Tuning a nanobody against a bacterial SCP2 domain

A protein surface rich in methionine, leucine and other nonpolar residues offers a binder few directional handles, so shape has to do much of the work, while the acidic residues nearby need water or a suitable partner. That was the problem posed by this mostly helical site on an SCP2 sterol-binding domain-containing protein from Alphaproteobacteria. All structures and binding outcomes here were predicted computationally, and none was measured in an assay.

Target: MPVDQLTDQVRQRVTYAGAFGGRIKLDLNGEGTILLDGASAPPQVSNDDADSDATVKMSMDTLRGLLDGTQDPTLAFMTGKIKVDGSMGYAMKLASLLEE

Starting nanobody: QVQLVESGGGVVQPGRSLRLSCAASGSISSFSIIGWYRQAPGKQRELVASITIRRDLTNYADSVKGRFTISRDNSKNTMYLQMNSLKPEDTAVYYCYALRVKYPFAPEEEREEYWGQGTQVTVSS

Backbone model:
């Protein structure tokens, strides 16, 4: 499943990350969710559709571009490819975690 | 304080080309994103083309893909927009744009935005 592949890539990106104390949810425009639970180190990554401190909405193509470095996160946010609901601070943490 | 000055606008016939230039008073390598916006009468300003400085990634509006090319020359602190196969719908004021941010998703009030004064491009027979 394409969502499973993207989830595995997100999990790899946070392998060495510290706990950040909250939950960040990627909403792939209704085609799936990826939840980053920052209560532990490394943050736990699942496909649970649970409550979160921030929900970051984007297409699977946009997420793929962020992960492979072909989509700039600032430009995507400015042009509406990424929408944020909830804490902007946690959304910025997500962007930092997805950088190589 | 950085200033951006556009040049190269004018009136041309459909199908012809124009090259816009934007000279910066400071180093363009210090920005996060540089690019071009345009605004036609009665429409909202839209992003036409951009380059990310760190990764040199280019982006184009769908309406100009394959016809317009953005480029830069860091040694001259200048960016360019080559506009080929111009159409009447390309008629607009074109603005040079530069952005500096400390982090992605910076809210509007934390973005350092720089705008040129604009140069008119008119595509008409």
């Amino acid at each position: 499943m394409p969502v499973d592949q993207l989830t595995d890539q997100v999990r790899q990106r946070v392998t060495y990350a510290g706990a950040f104390g909250g939950r960040i949810k990627l909403d792939l425009n209704g085609e799936g969710t990826i939840l980053l639970d920052g209560a532990s180190a490394p943050p736990q990554v699942s496909n649970d559709d649970a409550d979160s401190d921030a929900t970051v909405k984007m297409s699977m193509d946009t997420l793929r571009g962020l992960l492979d470095g072909t989509q700039d996160p600032t430009l995507a946010f400015m042009t509406g490819k990424i929408k944020v609901d909830g804490s902007m601070g946690y959304a910025m943490k997500l962007a930092s975690l997805l950088e190589e | 304080q950085v200033q951006l000055v556009e040049s190269g606008g004018g009136v041309v016939q459909p199908g012809r080309s124009l090259r816009l230039s934007c000279a910066a008073s400071g180093s363009i390598s210090s920005f996060s994103i540089i690019g071009w916006y345009r605004q036609a009468p009665g429409k909202q300003r839209e992003l036409v083309a951009s380059i990310t400085i760190r990764r040199d990634l280019t982006n184009y509006a769908d309406s100009v893909k394959g016809r317009f090319t953005i480029s830069r020359d860091n040694s001259k602190n200048t960016m360019y927009l080559q506009m080929n196969s111009l159409k009447p719908e390309d008629t607009a004021v074109y603005y040079c744009y530069a952005l500096r941010v400390k982090y992605p998703f910076a809210p509007e009030e934390e973005r350092e935005e720089y705008w040129g004064q604009g140069t008119q491009v008119t595509v008409s027979s």

Numbering runs sequentially along each chain, with no antibody scheme. Every change was in the binder, and each mutant was built on and compared with the working design, meaning the best so far.

1. Y97F removed the hydroxyl from a CDR3 tyrosine that lay against target M78. Modelled in complex with the target, the mutant was seemingly a weaker binder. F97 lost M78 and only grazed target L75, while binder N59 left L75 and binder V101 picked up target T74. The hydroxyl may have helped position the ring, so the tyrosine stayed.

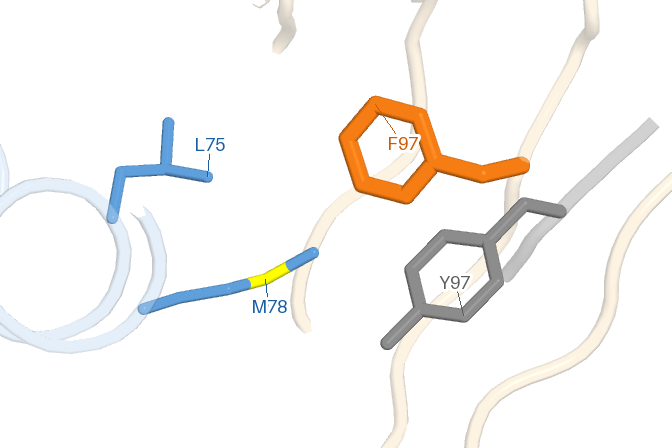
Y97F beside target L75 and M78, with the old side chain gray, the new one orange and target residues blue. These views use one predicted model apiece and draw its polar contacts as dashes; some don't hold up in repeat predictions, and the text doesn't count them.

2. F105Y/R111M changed two CDR3 residues. F105 sat in a hydrophobic pocket formed by target P73, F77, I82, A91, M92 and A95, and R111 brushed target F77 and M78. The complex was predicted to bind far less tightly than the working design, and no reliable binding geometry emerged. Burying a hydroxyl could have been costly, but losing the arginine could also have mattered.

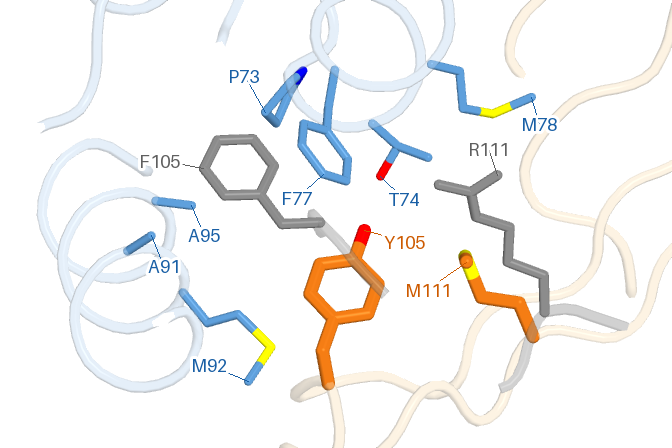
F105Y/R111M laid onto the earlier design's pose, near target P73, F77, M78 and M92.

3. A106T enlarged a CDR3 residue that made glancing contact with target F77. One would expect this mutant to bind about as tightly as the working design. Threonine touched F77 just as lightly, suggesting a peripheral position with room to spare. The alanine was kept.

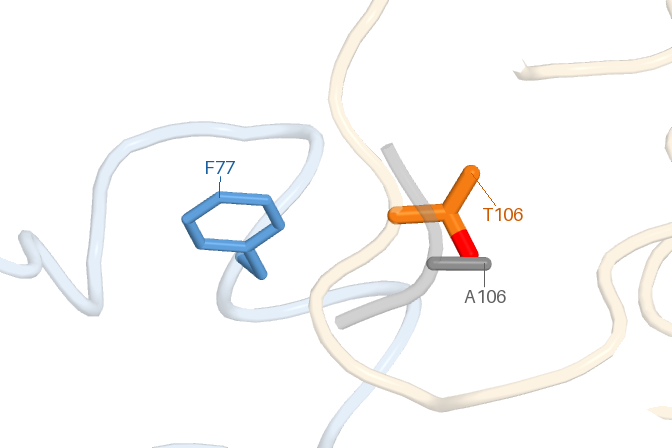
A106T next to target F77.

4. L57M/P104R replaced a CDR2 leucine resting on target T70 and a CDR3 proline against target P73 and A95. Judged against the working design, the pair greatly diminished predicted binding. The model could not place the binder with confidence. A charge at the pocket's nonpolar rim was a plausible cause, though the two changes were not separated.

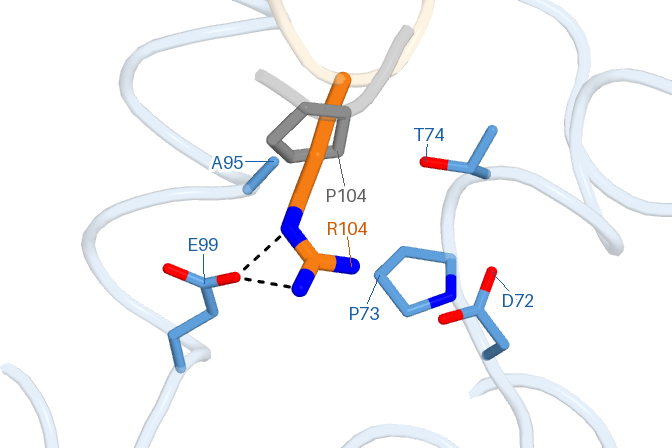
P104R near target D72, P73, T74, A95 and E99.

5. F105G removed the whole side chain from the pocket between target P73, F77 and M92. In the model, this mutant was seemingly a far weaker binder, with no dependable pose. Glycine would leave the pocket empty and loosen the loop, and this single change pointed to position 105 as an anchor.

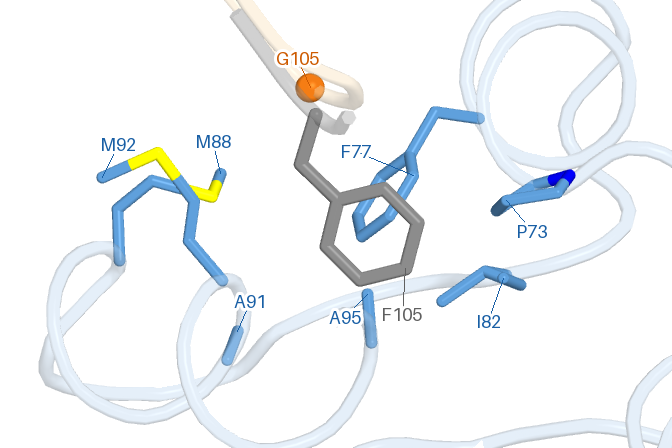
F105G amid target P73, F77, I82, M88, A91, M92 and A95.

6. I33W/Y103L enlarged the CDR1 residue touching target T74 and L75 and shrank the CDR3 residue lying on target M92. The modelled complex bound much less tightly than the working design, and its geometry was uncertain. Tryptophan may have crowded the target helix, or leucine may have covered M92 poorly.

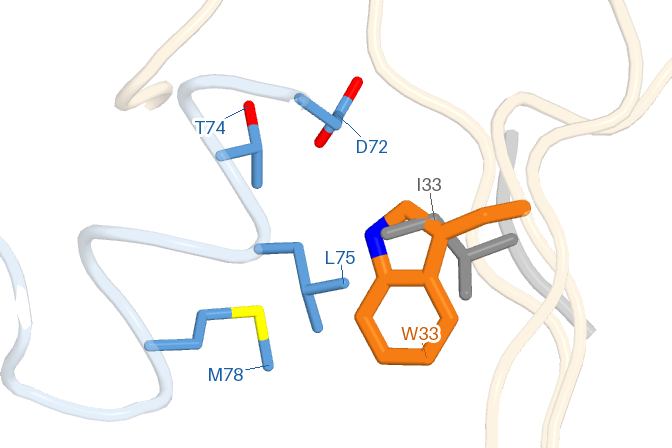
I33W beside target D72, T74, L75 and M78.

7. N59R lengthened and charged a CDR2 residue that contacted target L75. One would expect this mutant to bind far more weakly than the working design. No trustworthy pose was found. Arginine was probably too long for the space beside L75, and a leucine offers nothing to balance its charge.

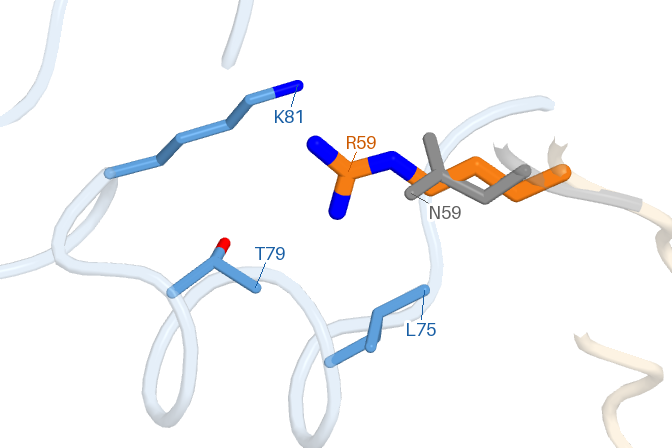
N59R near target L75, T79 and K81.

8. F105V swapped the ring that reached target F77, I82 and A91 for a short, branched side chain. Against the working design, it diminished predicted binding and left the pose unresolved. The drop was smaller than with glycine, as would fit a residue that stayed hydrophobic but filled only part of the pocket.

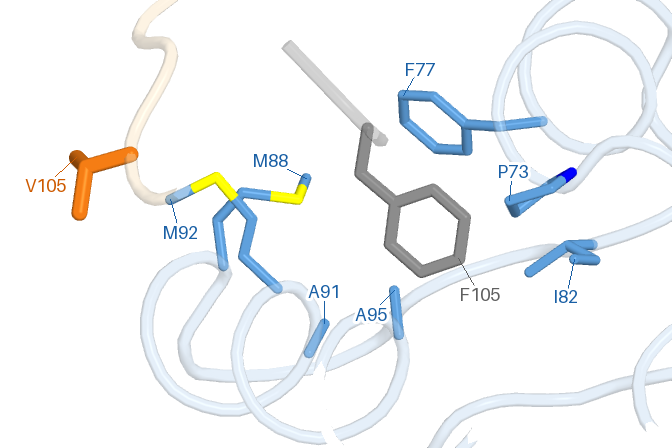
F105V laid onto the earlier design's pose, among target P73, F77, I82, A91 and M92.

9. L99F/F105S added bulk to a CDR3 leucine against target M78 and put a small polar residue in place of the pocket phenylalanine. Modelled with the target, the mutant appeared to be a much weaker binder and could not be placed reliably. Given the glycine and valine results, serine alone could have explained this, so little was learned about position 99.

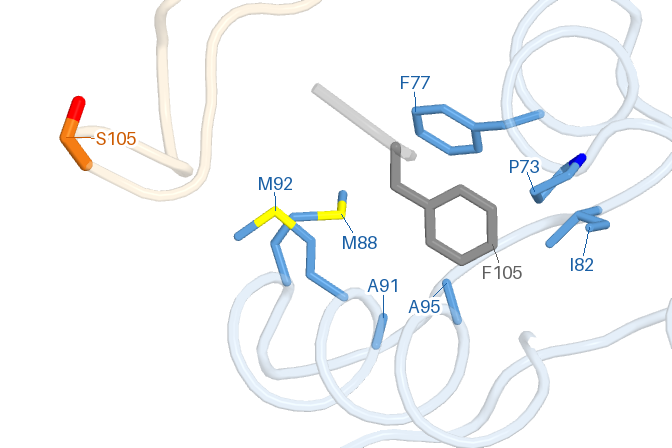
F105S laid onto the earlier design's pose, among target P73, F77, I82, A91 and M92.

10. Y97F/F105V combined two earlier changes, at the residues touching target M78 and the pocket. The complex was computed to bind less tightly than the working design, again without a credible pose. Each change had been unfavorable alone, and neither seemed to compensate for the other.

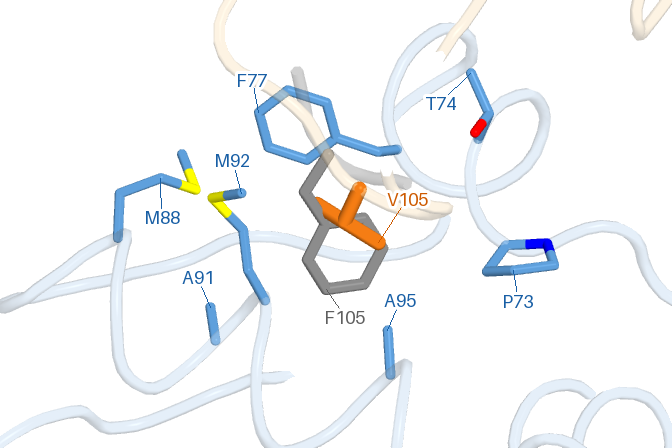
F105V in the double mutant, near target P73, T74, F77, M92 and A95.

11. S32D added a negative charge at a CDR1 position with no steady target contact. One would expect this mutant to bind more tightly than the working design. D32 made no steady contact either, but binder T52 in CDR2 gained a hydrogen bond to target D72. The effect was presumably indirect, perhaps through loop positioning, and the contacts did not show how. S32D joined the working design.

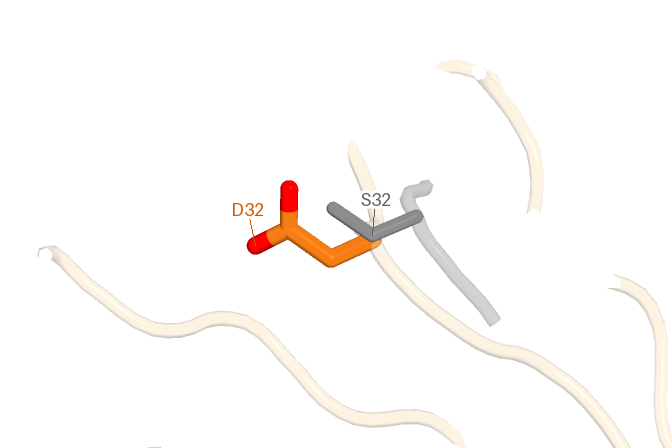
S32D, with no target residue close enough to be drawn.

12. F105L replaced a ring that now contacted target P73, F77, I82, V84, M88, A91 and A95. Judged against the working design, it left predicted binding about the same. Leucine held P73, F77, A91 and A95 but lost I82, V84 and M88. Aromaticity thus seemed dispensable if the side chain was nonpolar and long enough. The phenylalanine was retained.

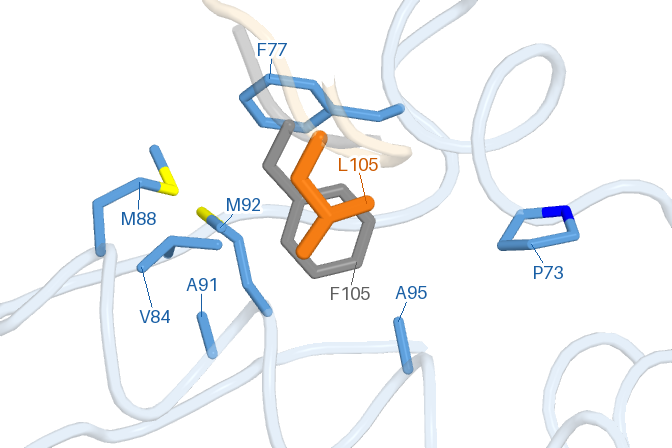
F105L among target P73, F77, V84, M88, A91, M92 and A95.

13. F105Q put an amide in place of the ring in the same pocket. In the modelled complex, the mutant was seemingly a far weaker binder, with no settled position on the target. Glutamine is roughly the size of leucine, so the likely problem was polarity: its amide would give up water and find few hydrogen-bond partners.

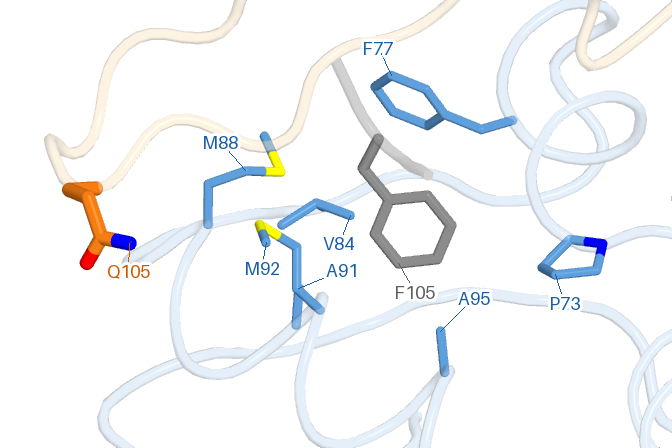
F105Q laid onto the earlier design's pose, among target P73, F77, V84, M88 and A95.

14. R111Q shortened and neutralized the arginine that skimmed target F77 and M78. The complex was predicted to bind less tightly than the working design, and the pose became unreliable. Such light contacts did not explain the loss. The arginine may have supported CDR3, which carries several glutamates.

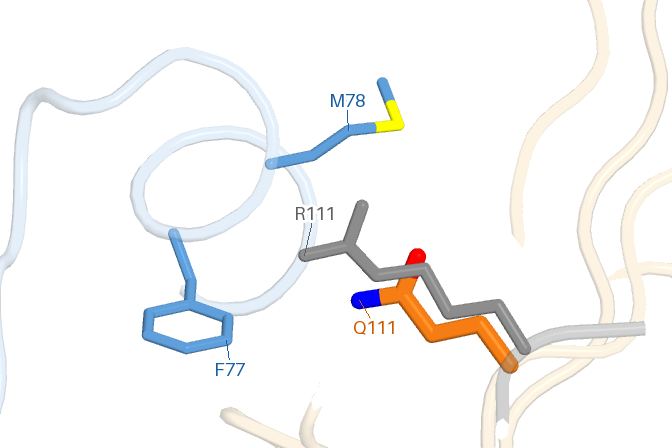
R111Q beside target F77 and M78.

15. R55K/P104M changed a CDR2 arginine loosely touching target G69 and E99, along with the proline that met target A95 and made a backbone hydrogen bond to target T74. One would expect this mutant to bind more tightly than the working design. K55 formed a salt bridge with E99, and M104 kept the proline's contacts and added target P73, while binder L57 lost a contact with target Q71. Better charge pairing and fuller coverage of the rim could each have helped. Both changes were carried forward.

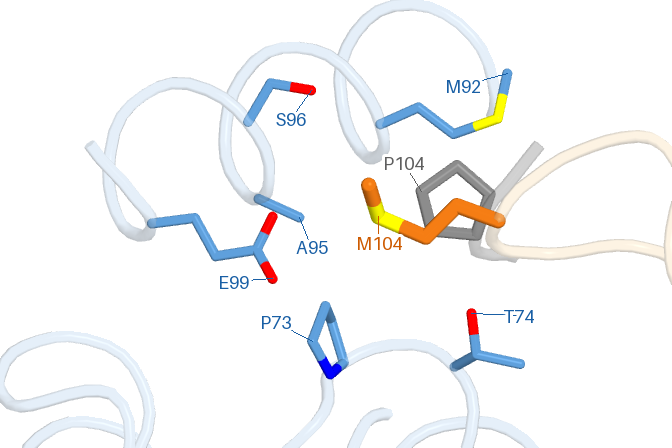
P104M near target P73, T74, M92, A95, S96 and E99.

16. I33L/R111Q altered the branching of the residue against target T74 and L75 and replaced the arginine, which by now lay against target M78. Relative to the working design, the pair sharply diminished predicted binding and gave no convincing pose. R111Q alone had cost less in an earlier background, hinting that the isoleucine's shape mattered too.

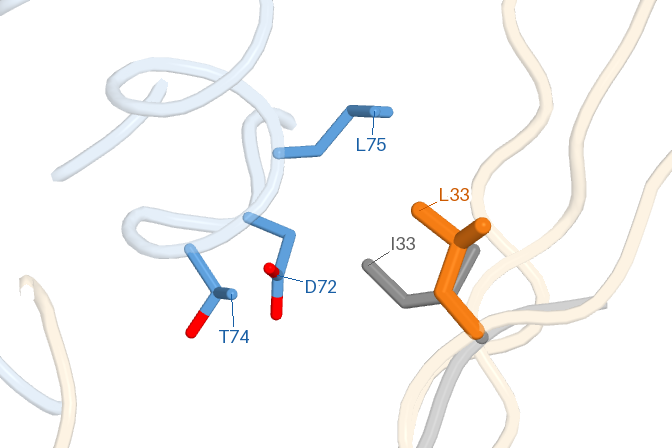
I33L beside target D72, T74 and L75.

17. T52N/K55L changed the CDR2 residues that hydrogen-bonded to target D72 and paired with target E99. Modelled on the target, the mutant was seemingly a weaker binder. N52 preserved the bond to D72, but L55 gave up the salt bridge and only grazed target D72 and P73. Binder M104 also lost its backbone bond to T74, while binder L57 regained Q71. The missing charge pair was the likeliest cause, although it was not tested alone.

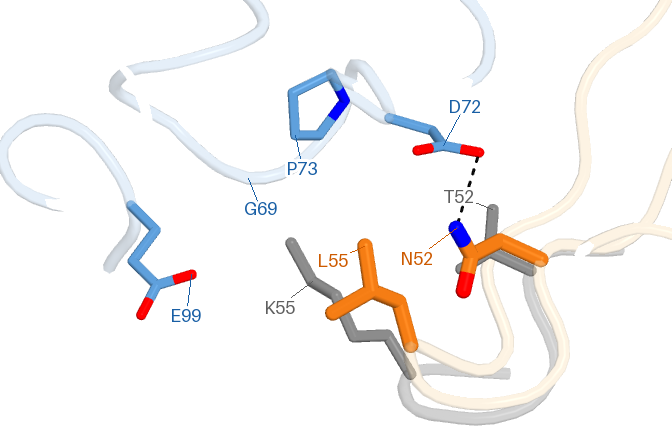
T52N/K55L near target G69, D72, P73 and E99.

18. L99V shortened the CDR3 leucine lying against target M78. The complex was predicted to bind more tightly than the working design, and the change was kept. V99 still touched M78, and binder V101 gained target T74. The smaller residue may have let the loop settle closer, though the V101 contact had also appeared with Y97F and so was no guarantee of improvement.

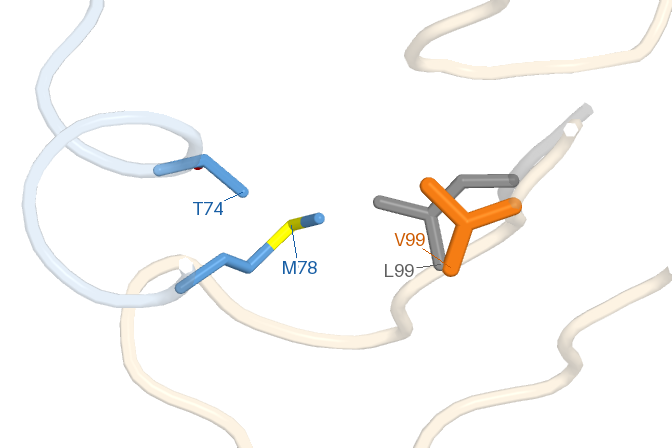
L99V beside target T74 and M78.

The best design overall was S32D/R55K/L99V/P104M. It was predicted to bind far better than the starting nanobody, with moderate confidence in the modelled interface.

Final nanobody: QVQLVESGGGVVQPGRSLRLSCAASGSISSFDIIGWYRQAPGKQRELVASITIRKDLTNYADSVKGRFTISRDNSKNTMYLQMNSLKPEDTAVYYCYAVRVKYMFAPEEEREEYWGQGTQVTVSS

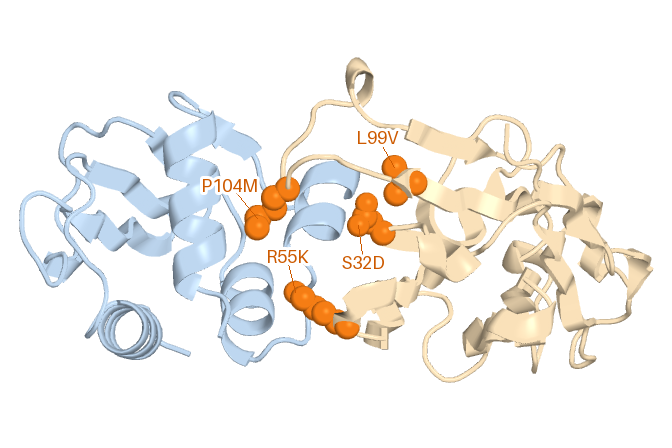
The final complex, with the target pale blue, the binder pale orange and side chains that differ from the start as orange spheres.

The predictions favored, above all, a large nonpolar residue at binder position 105, in the pocket lined by target P73, F77, I82, V84, M88, A91, M92 and A95. Phenylalanine or leucine served, whereas small or polar residues did not. At the rim, the preferred design had binder M104 over P73, M92 and A95 and Y103 on M92. Around target M78, the predictions favored tyrosine at 97, a compact valine at 99 and arginine at 111.

Target T74 and L75 were best met by keeping binder I33 and N59, with framework L47 and CDR3 V101 alongside. At the acidic edge, the favored arrangement put binder T52 by target D72 and a lysine at 55 against target E99, and an aspartate at 32 helped without steady contact. The things to avoid, on these predictions, were an underfilled or polar pocket, arginine beside L75 and loss of Y97 or R111. Replacing I33, removing the charge at 55 or adding one at 104 also looked unfavorable, though those were only tried in pairs.